A minibinder for the putative sulfur carrier protein aq_1421

We start with a helical minibinder of 93 residues, which rests its first, third and fourth helices against a mostly helical face of aq_1421 from Aquifex aeolicus. None of these binders has been made or tested; both structures and binding effects are predictions.

Here is the target: MENVKEDRTLDLSGLSCPLPVVMTSETMRKMEEGQVLKVISTDPGFERDIWSWAKQSGNILLKVEKEDGKTIAYIKKASEAHEPSLWYWIKFHSLGVKLHIRQFCIQINPFVKKPTHFITFSAISEGTRAEKELKKLGEKDAVLIPIPDEIDPRCGVVLAVHGEKKAREIYEKLKDMDIAVEAIYEKKGKEYERVYP

And here is the starting design: GMSLAEKFEKLRKRLIEIKKSDNPKEELERAIEEYEDEFEEAYKVPELREFMDLGKEKFDLFFYNGYYRRAVRQAIKVVVILELYAEREEEKQ

A model of the two together, with the target as the first chain:
């Protein structure tokens, strides 16, 4: 296999999810077909995120290397590539902010039962869809929050629920609605344990 | 002089270093004060106001509860978006 020759280098060390993909996306938007971008990242989720982004945008992920705690990706600008707009990234960040504030308010409020079970999803969009559908059904006992790092250090969301019985009920309801639920985790002290299925 | 996008790029890089520092509270306060005019300029853009208001709310929540490195990470997220927005606007000229 021949070495890949890049036209531009983007060093995103020190940036965390989703920023490496956001900056890659905006840089690729300015590039011409056939040009290659070398991206350096220290974010542990970058390889999966950049692969997903390349597939969705139609750009070509040529190569990924790992070196001294860094992930280095080489991406080729495709002829019909379609990068997400900056407005998409603004909405994504705004969602994340709202969920982090919600989680913090739950944590500090002594009059609210703390969630014990956390339903995970295959993608953030499945989680937001789940919240919308549950609101239509009048469900008030499941709250969308950021995924705890202890469950998954990548970007993601979970439905937080108090009580295993209720969590299983909601999980099955969502599954019957063709929402891509993955698992239920139970919080045990500072740790999280997969308990369903 | 430096364009608005270039100023936010410089601030982003500074915030990354502040995140690693032994003294993030004071360094963060100084950085934000120094770039006050740039944030005010960005805030004049109606499309950015809600985004900036939400970003400030989360930043303040962390900062005033003593979570300074989390506040720095939130500031970086806001600044990157402002940098990219400013770049787009400058390209239209």
């Amino acid at each position: 296999m021949e070495n890949v020759k890049e036209d531009r280098t983007l060093d995103l060390s020190g940036l965390s999810c989703p920023l490496p993909v956001v900056m890659t996306s905006e840089t690729m938007r300015k590039m011409e077909e056939g040009q290659v971008l070398k991206v350096i990242s220290t974010d542990p989720g970058f390889e999966r995120d950049i692969w997903s982004w390349a597939k969705q945008s139609g750009n070509i992920l040529l190569k990924v290397e790992k070196e001294d705690g860094k992930t280095i990706a080489y991406i080729k600008k495709a002829s019909e590539a379609h990068e997400p707009s900056l407005w998409y990234w603004i909405k994504f960040h705004s969602l994340g902010v709202k969920l982090h504030i919600r989680q913090f308010c739950i944590q500090i409020n002594p009059f609210v039962k703390k969630p014990t079970h956390f339903i995970t999803f295959s993608a953030i969009s499945e989680g937001t869809r789940a919240e919308k559908e549950l609101k239509k059904l009048g469900e008030k006992d499941a709250v969308l929050i950021p995924i705890p790092d202890e469950i998954d250090p990548r970007c993601g969301v979970v439905l937080a629920v108090h009580g295993e019985k209720k969590a299983r009920e909601i999980y099955e309801k969502l599954k019957d609605m063709d929402i891509a639920v993955e698992a239920i985790y139970e919080k045990k002290g500072k740790e999280y344990e997969r308990v369903y299925p | 002089g430096m364009s608005l996008a270039e100023k936010f790029e410089k601030l982003r890089k500074r915030l990354i270093e502040i995140k690693k520092s032994d003294n993030p509270k004071e360094e963060l306060e100084r950085a934000i004060e120094e770039y006050e005019d740039e944030f005010e300029e960005a805030y004049k853009v109606p499309e950015l106001r809600e985004f900036m208001d939400l970003g400030k709310e989360k930043f303040d929540l962390f900062f005033y509860n003593g979570y300074y490195r989390r506040a720095v990470r939130q500031a970086i997220k806001v600044v990157v978006i402002l940098e990219l927005y400013a770049e787009r606007e400058e390209e239209k000229q």

On binder helix 1, R12, I16 and K19 meet the target around G14, L15 and M23. Helix 3 lays F51, L54, E57 and K58 along the target helix that carries I90 through I101. Helix 4 sets K77, V80, I81 and L84 against a largely nonpolar surface including target L19, M23, L86 and I90, then ends in salt bridges to target E26 and K30.

Variant 1. Computationally, the binder carrying F51H and E83K binds far less favorably than the starting design, our first running best. Binder F51 lies against target I90 and H93, whereas histidine keeps only H93. Position 83 grazes target M23 with either charge. Losing nonpolar cover over I90 may be the cost, though we cannot separate the substitutions. We keep neither.

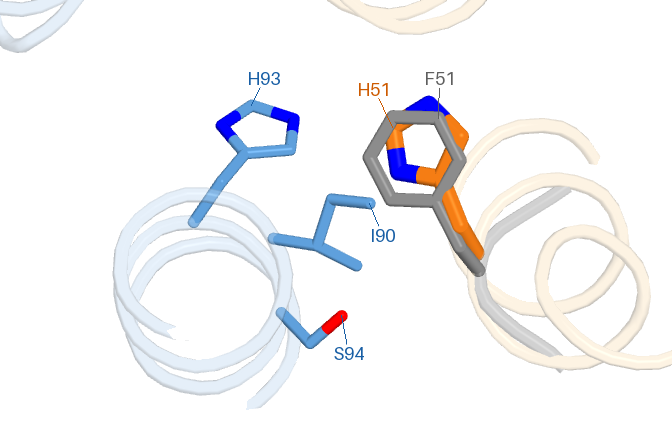
F51H beside target I90, H93 and S94, with the old side chain gray, the new one orange and target residues blue. Here and below, any dashes link polar atoms that lie close in one sampled model; the discussion ignores those that don't recur across predictions.

Variant 2. Binding-wise, the P24M and I81F variant is predicted to be improved. Binder position 24, on helix 2, has no lasting target contact before or after. On helix 4, I81 reaches only target I90, while phenylalanine also meets L19, V22, L86, W89 and H93. The larger ring plausibly fills a hydrophobic pocket, although P24M may contribute. Both go into the running best.

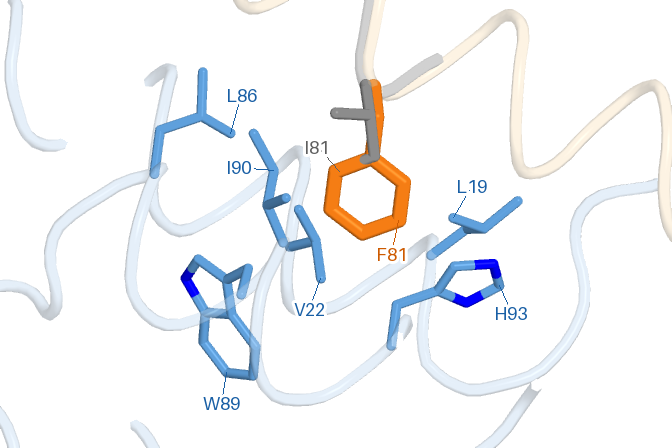
I81F among target L19, V22, L86, W89, I90 and H93.

Variant 3. Predicted binding with Y67F and V80T holds. Binder loop residue 67 stays against target F104 without its hydroxyl, and threonine, shaped much like valine, keeps target L19 and M23. Similar shapes seem to do similar work here. The running best stands.

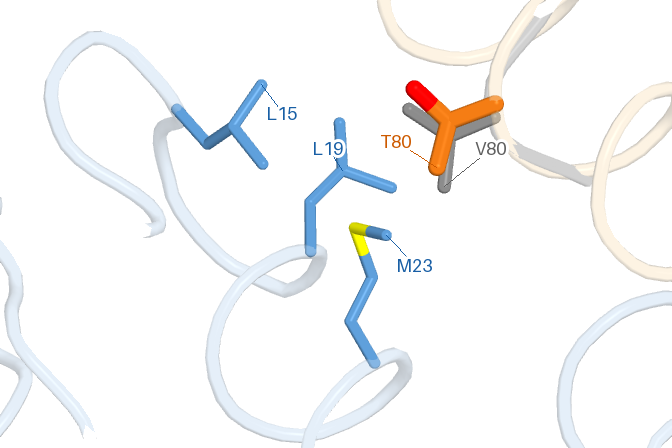
V80T beside target L15, L19 and M23.

Variant 4. The binder carrying R12W and L84D is computed to bind far less favorably than the running best. Beforehand, binder R12 skims target L15 and M23, and L84 rests on target E26 and L86. The variant cannot be placed reliably, so its contacts are unknown. Aspartate might repel E26, or tryptophan might be too bulky. We drop both.

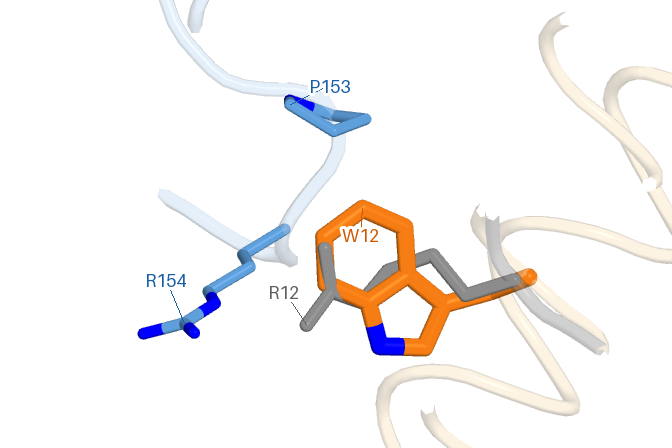
R12W with target P153 and R154, the old binder superimposed on the new pose.

Variant 5. In modelled binding, the N23D and F62Y variant is essentially unchanged. Binder loop position 23 forms no stable target contact either way, and tyrosine at 62 meets target F104 as phenylalanine does, so the added hydroxyl appears tolerated. Neither substitution is kept.

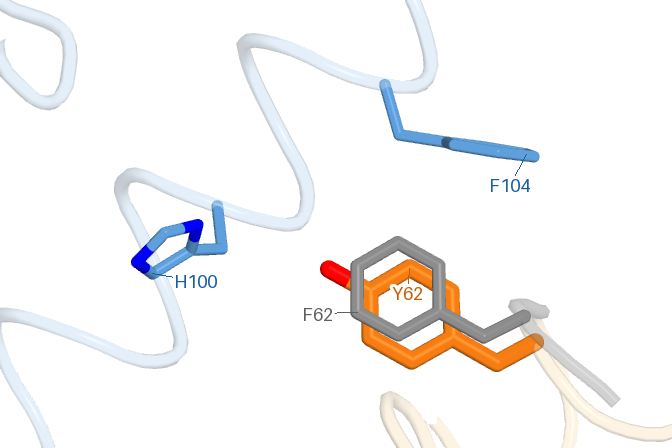
F62Y beside target H100 and F104.

Variant 6. Predicted binding with L61D and Y67G worsens sharply. Binder L61 covers target I101 and F104, and Y67 also leans on F104. Neither replacement holds a contact, and neighboring binder residues let go of the same patch. A charge and a missing side chain probably leave this hydrophobic surface poorly covered. We discard the pair.

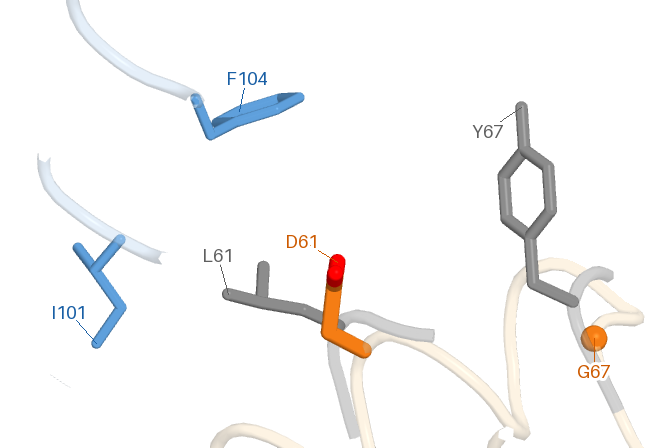
L61D and Y67G beside target I101 and F104.

Variant 7. Computationally, the binder carrying K77S and V80T binds more favorably than the running best. Binder K77 touches target L19 and H93, while serine keeps just H93; position 80 retains target L19 and M23. Removing a long, charged side chain from nonpolar surroundings may help. Variant 3, which also has V80T, hints at that reading, but neither substitution is tried alone. Both carry forward.

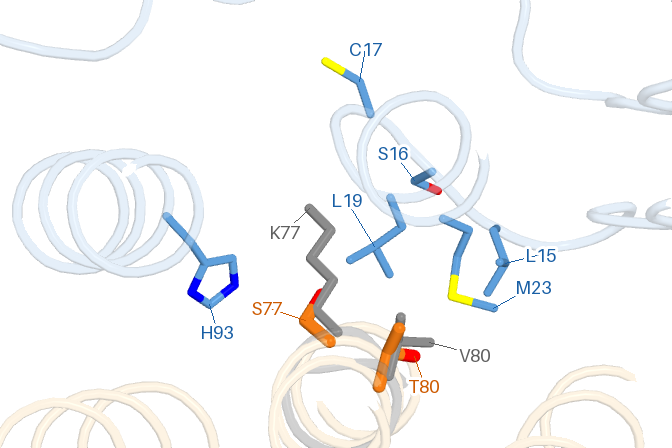
K77S and V80T with target L15, S16, C17, L19, M23 and H93.

Variant 8. Binding-wise, the S77F and F81M variant is predicted to be severely impaired. The new ring at binder 77 adds target P18 and L19 to H93, but methionine at 81 retains only target W89 and I90. The pocket may be underfilled, or position 77 crowded. The running best stays.

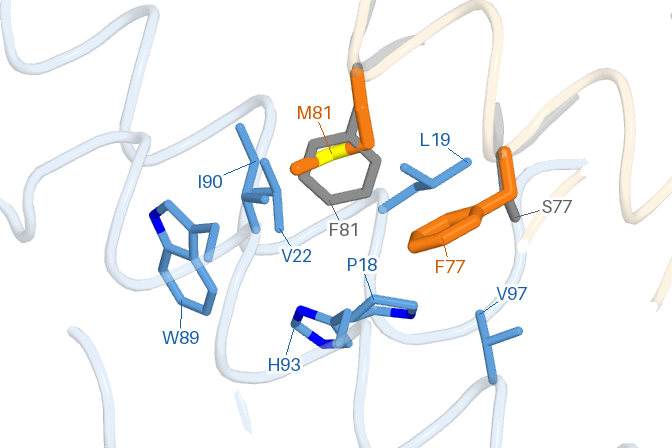
S77F and F81M among target P18, L19, V22, W89, I90, H93 and V97.

Variant 9. Modelled binding with G55A and F81L worsens slightly. Binder position 55 only brushes target V97, before and after. Leucine at 81 gives up the whole target pocket except H93, while binder L48 picks up target W87. The contacts do not readily explain so mild a penalty. Neither substitution is kept.

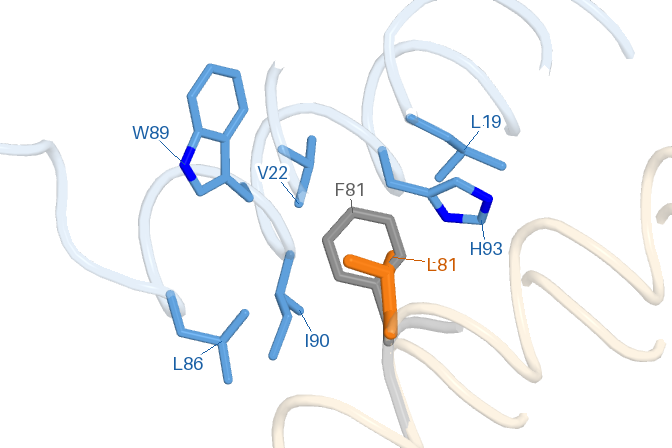
F81L among target L19, V22, L86, W89, I90 and H93.

Variant 10. The binder carrying G55V is computed to bind comparably to the running best. Glycine grazes target V97, and valine adds only a light touch on target H93. There seems to be room here but little to gain, so glycine stays.

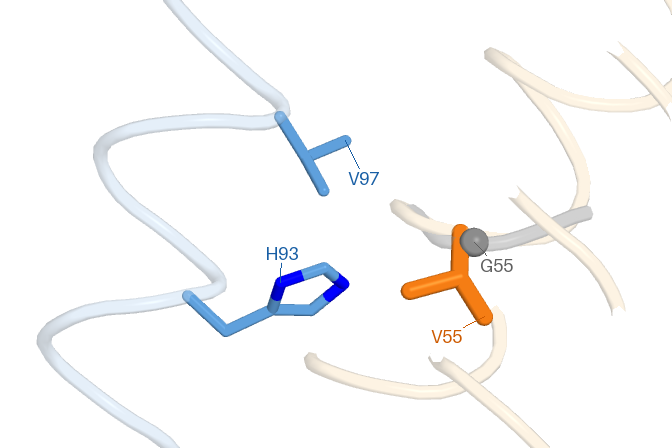
G55V beside target H93 and V97.

Variant 11. In predicted binding, the K58G and F62G variant is about unchanged. Binder K58 lies along target V97, H100 and I101, and F62 against target F104; the glycines leave only a faint touch on I101. Binder L54 and Q74 gain contact with target V97 and may compensate, or the removed side chains may matter little. We keep the running best.

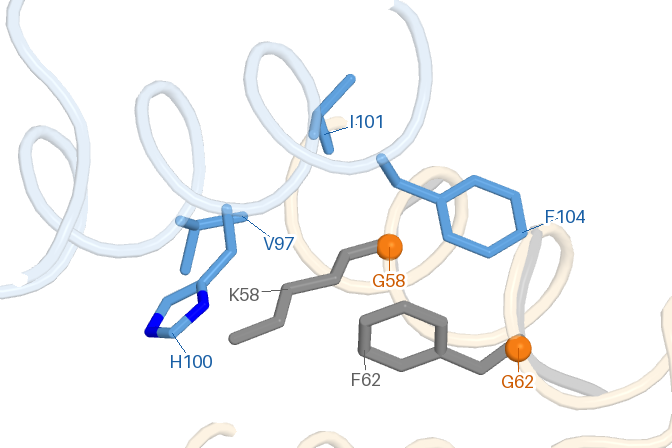
K58G and F62G beside target V97, H100, I101 and F104.

Variant 12. Computed binding with T80V and F81S worsens greatly. Valine at binder 80 keeps target L19 and M23, but serine at 81 scarcely reaches target H93 and leaves the rest of the pocket. A small polar group in a hydrophobic hollow is the likely trouble, though it is not tested alone. Both are dropped.

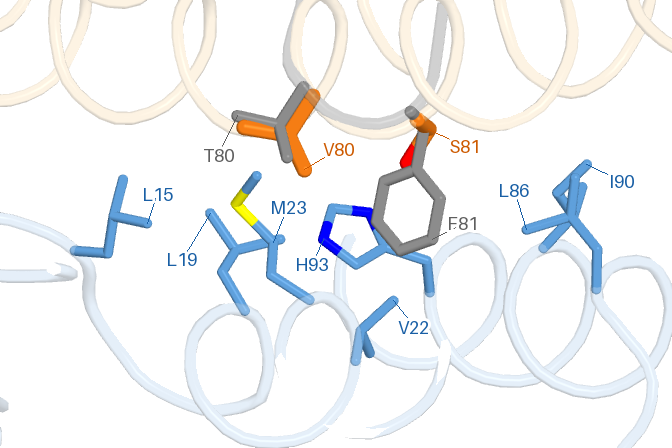
T80V and F81S among target L15, L19, V22, M23, L86, I90 and H93.

Variant 13. Computationally, the binder carrying L54D and T80S binds less favorably than the running best. Binder L54 rests against target K98, yet aspartate forms no salt bridge there and merely brushes target V97. Serine at 80, lacking threonine's methyl group, keeps target L19 but loses M23. Either loss of nonpolar packing could matter, and we take neither substitution.

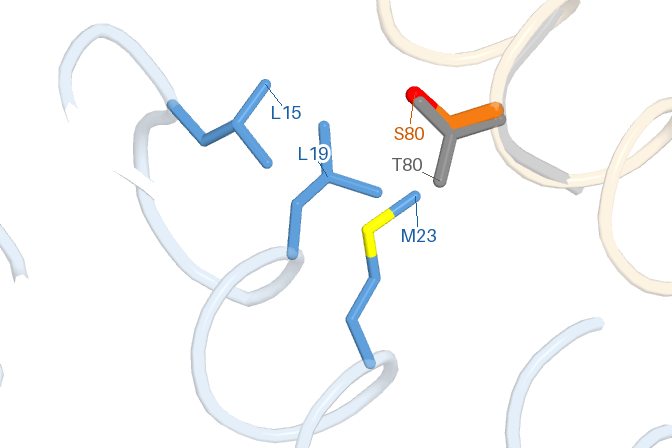
T80S beside target L15, L19 and M23.

Variant 14. Binding-wise, the F62M variant is predicted to be slightly improved. Methionine meets target F104 as phenylalanine does; elsewhere, binder L54 gains target V97 and binder Y85 loses target L86. A flexible nonpolar chain may settle against the target ring a little more easily. F62M joins the running best.

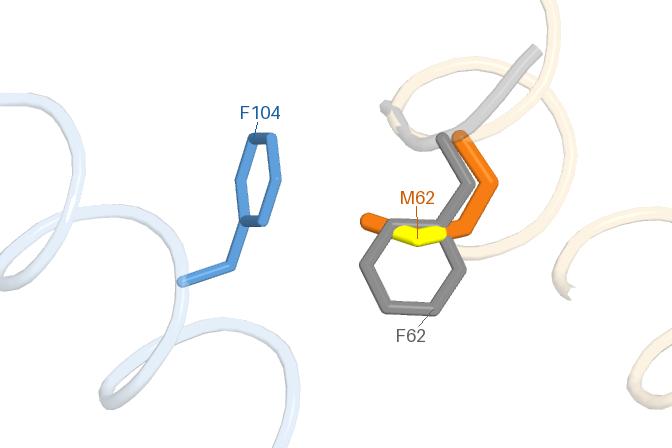
F62M beside target F104.

Variant 15. Predicted binding with N65W and R88I holds. Tryptophan at binder 65 keeps target F104 and adds I108. Isoleucine at 88 keeps target L86, but loses arginine's salt bridge to target E26 along with its close approach to the like-charged target R29. Gains and losses may cancel. Neither is carried forward.

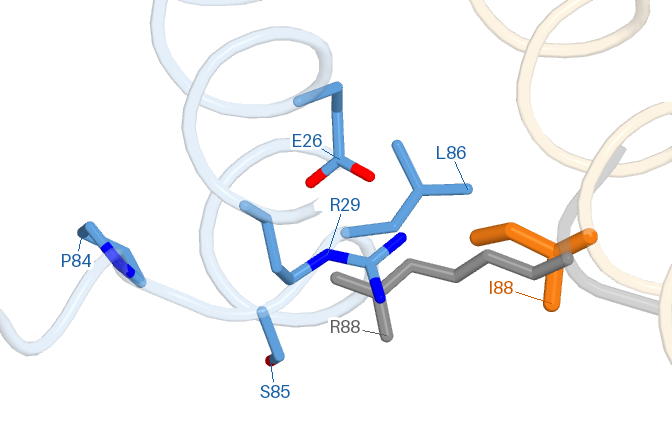
R88I with target E26, R29, P84, S85 and L86.

Our overall best, then, is variant 14, carrying P24M, F62M, K77S, V80T and I81F. It is predicted to bind far better than the starting design, and its interface is modelled with confidence.

Here is its sequence: GMSLAEKFEKLRKRLIEIKKSDNMKEELERAIEEYEDEFEEAYKVPELREFMDLGKEKFDLMFYNGYYRRAVRQAISVVTFLELYAEREEEKQ

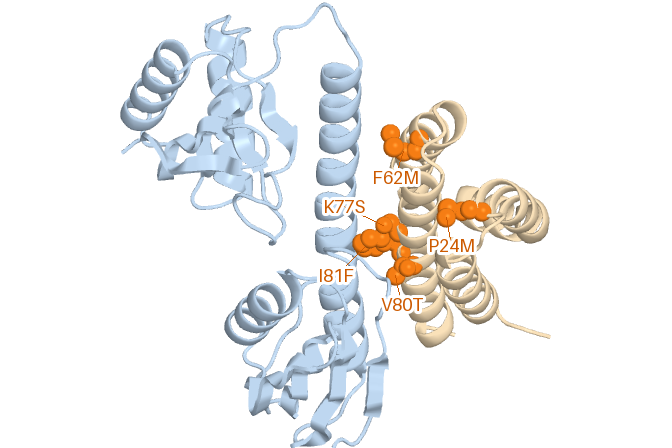
The whole final complex, with the target pale blue, the binder pale orange and side chains that differ from the start as orange spheres.

So what does this target want? On binder helix 4, the predictions favor phenylalanine at 81, in the pocket lined by target L19, V22, L86, W89, I90 and H93. Beside it they favor a small serine at 77, and threonine or valine at 80 to reach target M23. On helix 3 and the following loop, they favor keeping binder F51, L54, L61 and an aromatic residue at 67 along the target helix from I90 to F104, with methionine slightly preferred at 62. Binder positions 55, 58, 65 and 88 appear more forgiving.

What the predictions discourage is trading that nonpolar packing for polarity: variants with aspartate at binder 54, 61 or 84, histidine at 51 or serine at 81 all fare worse. So does the variant that moves the ring from 81 to 77. Each of these involves paired substitutions, so we should trust the overall pattern more than any single assignment.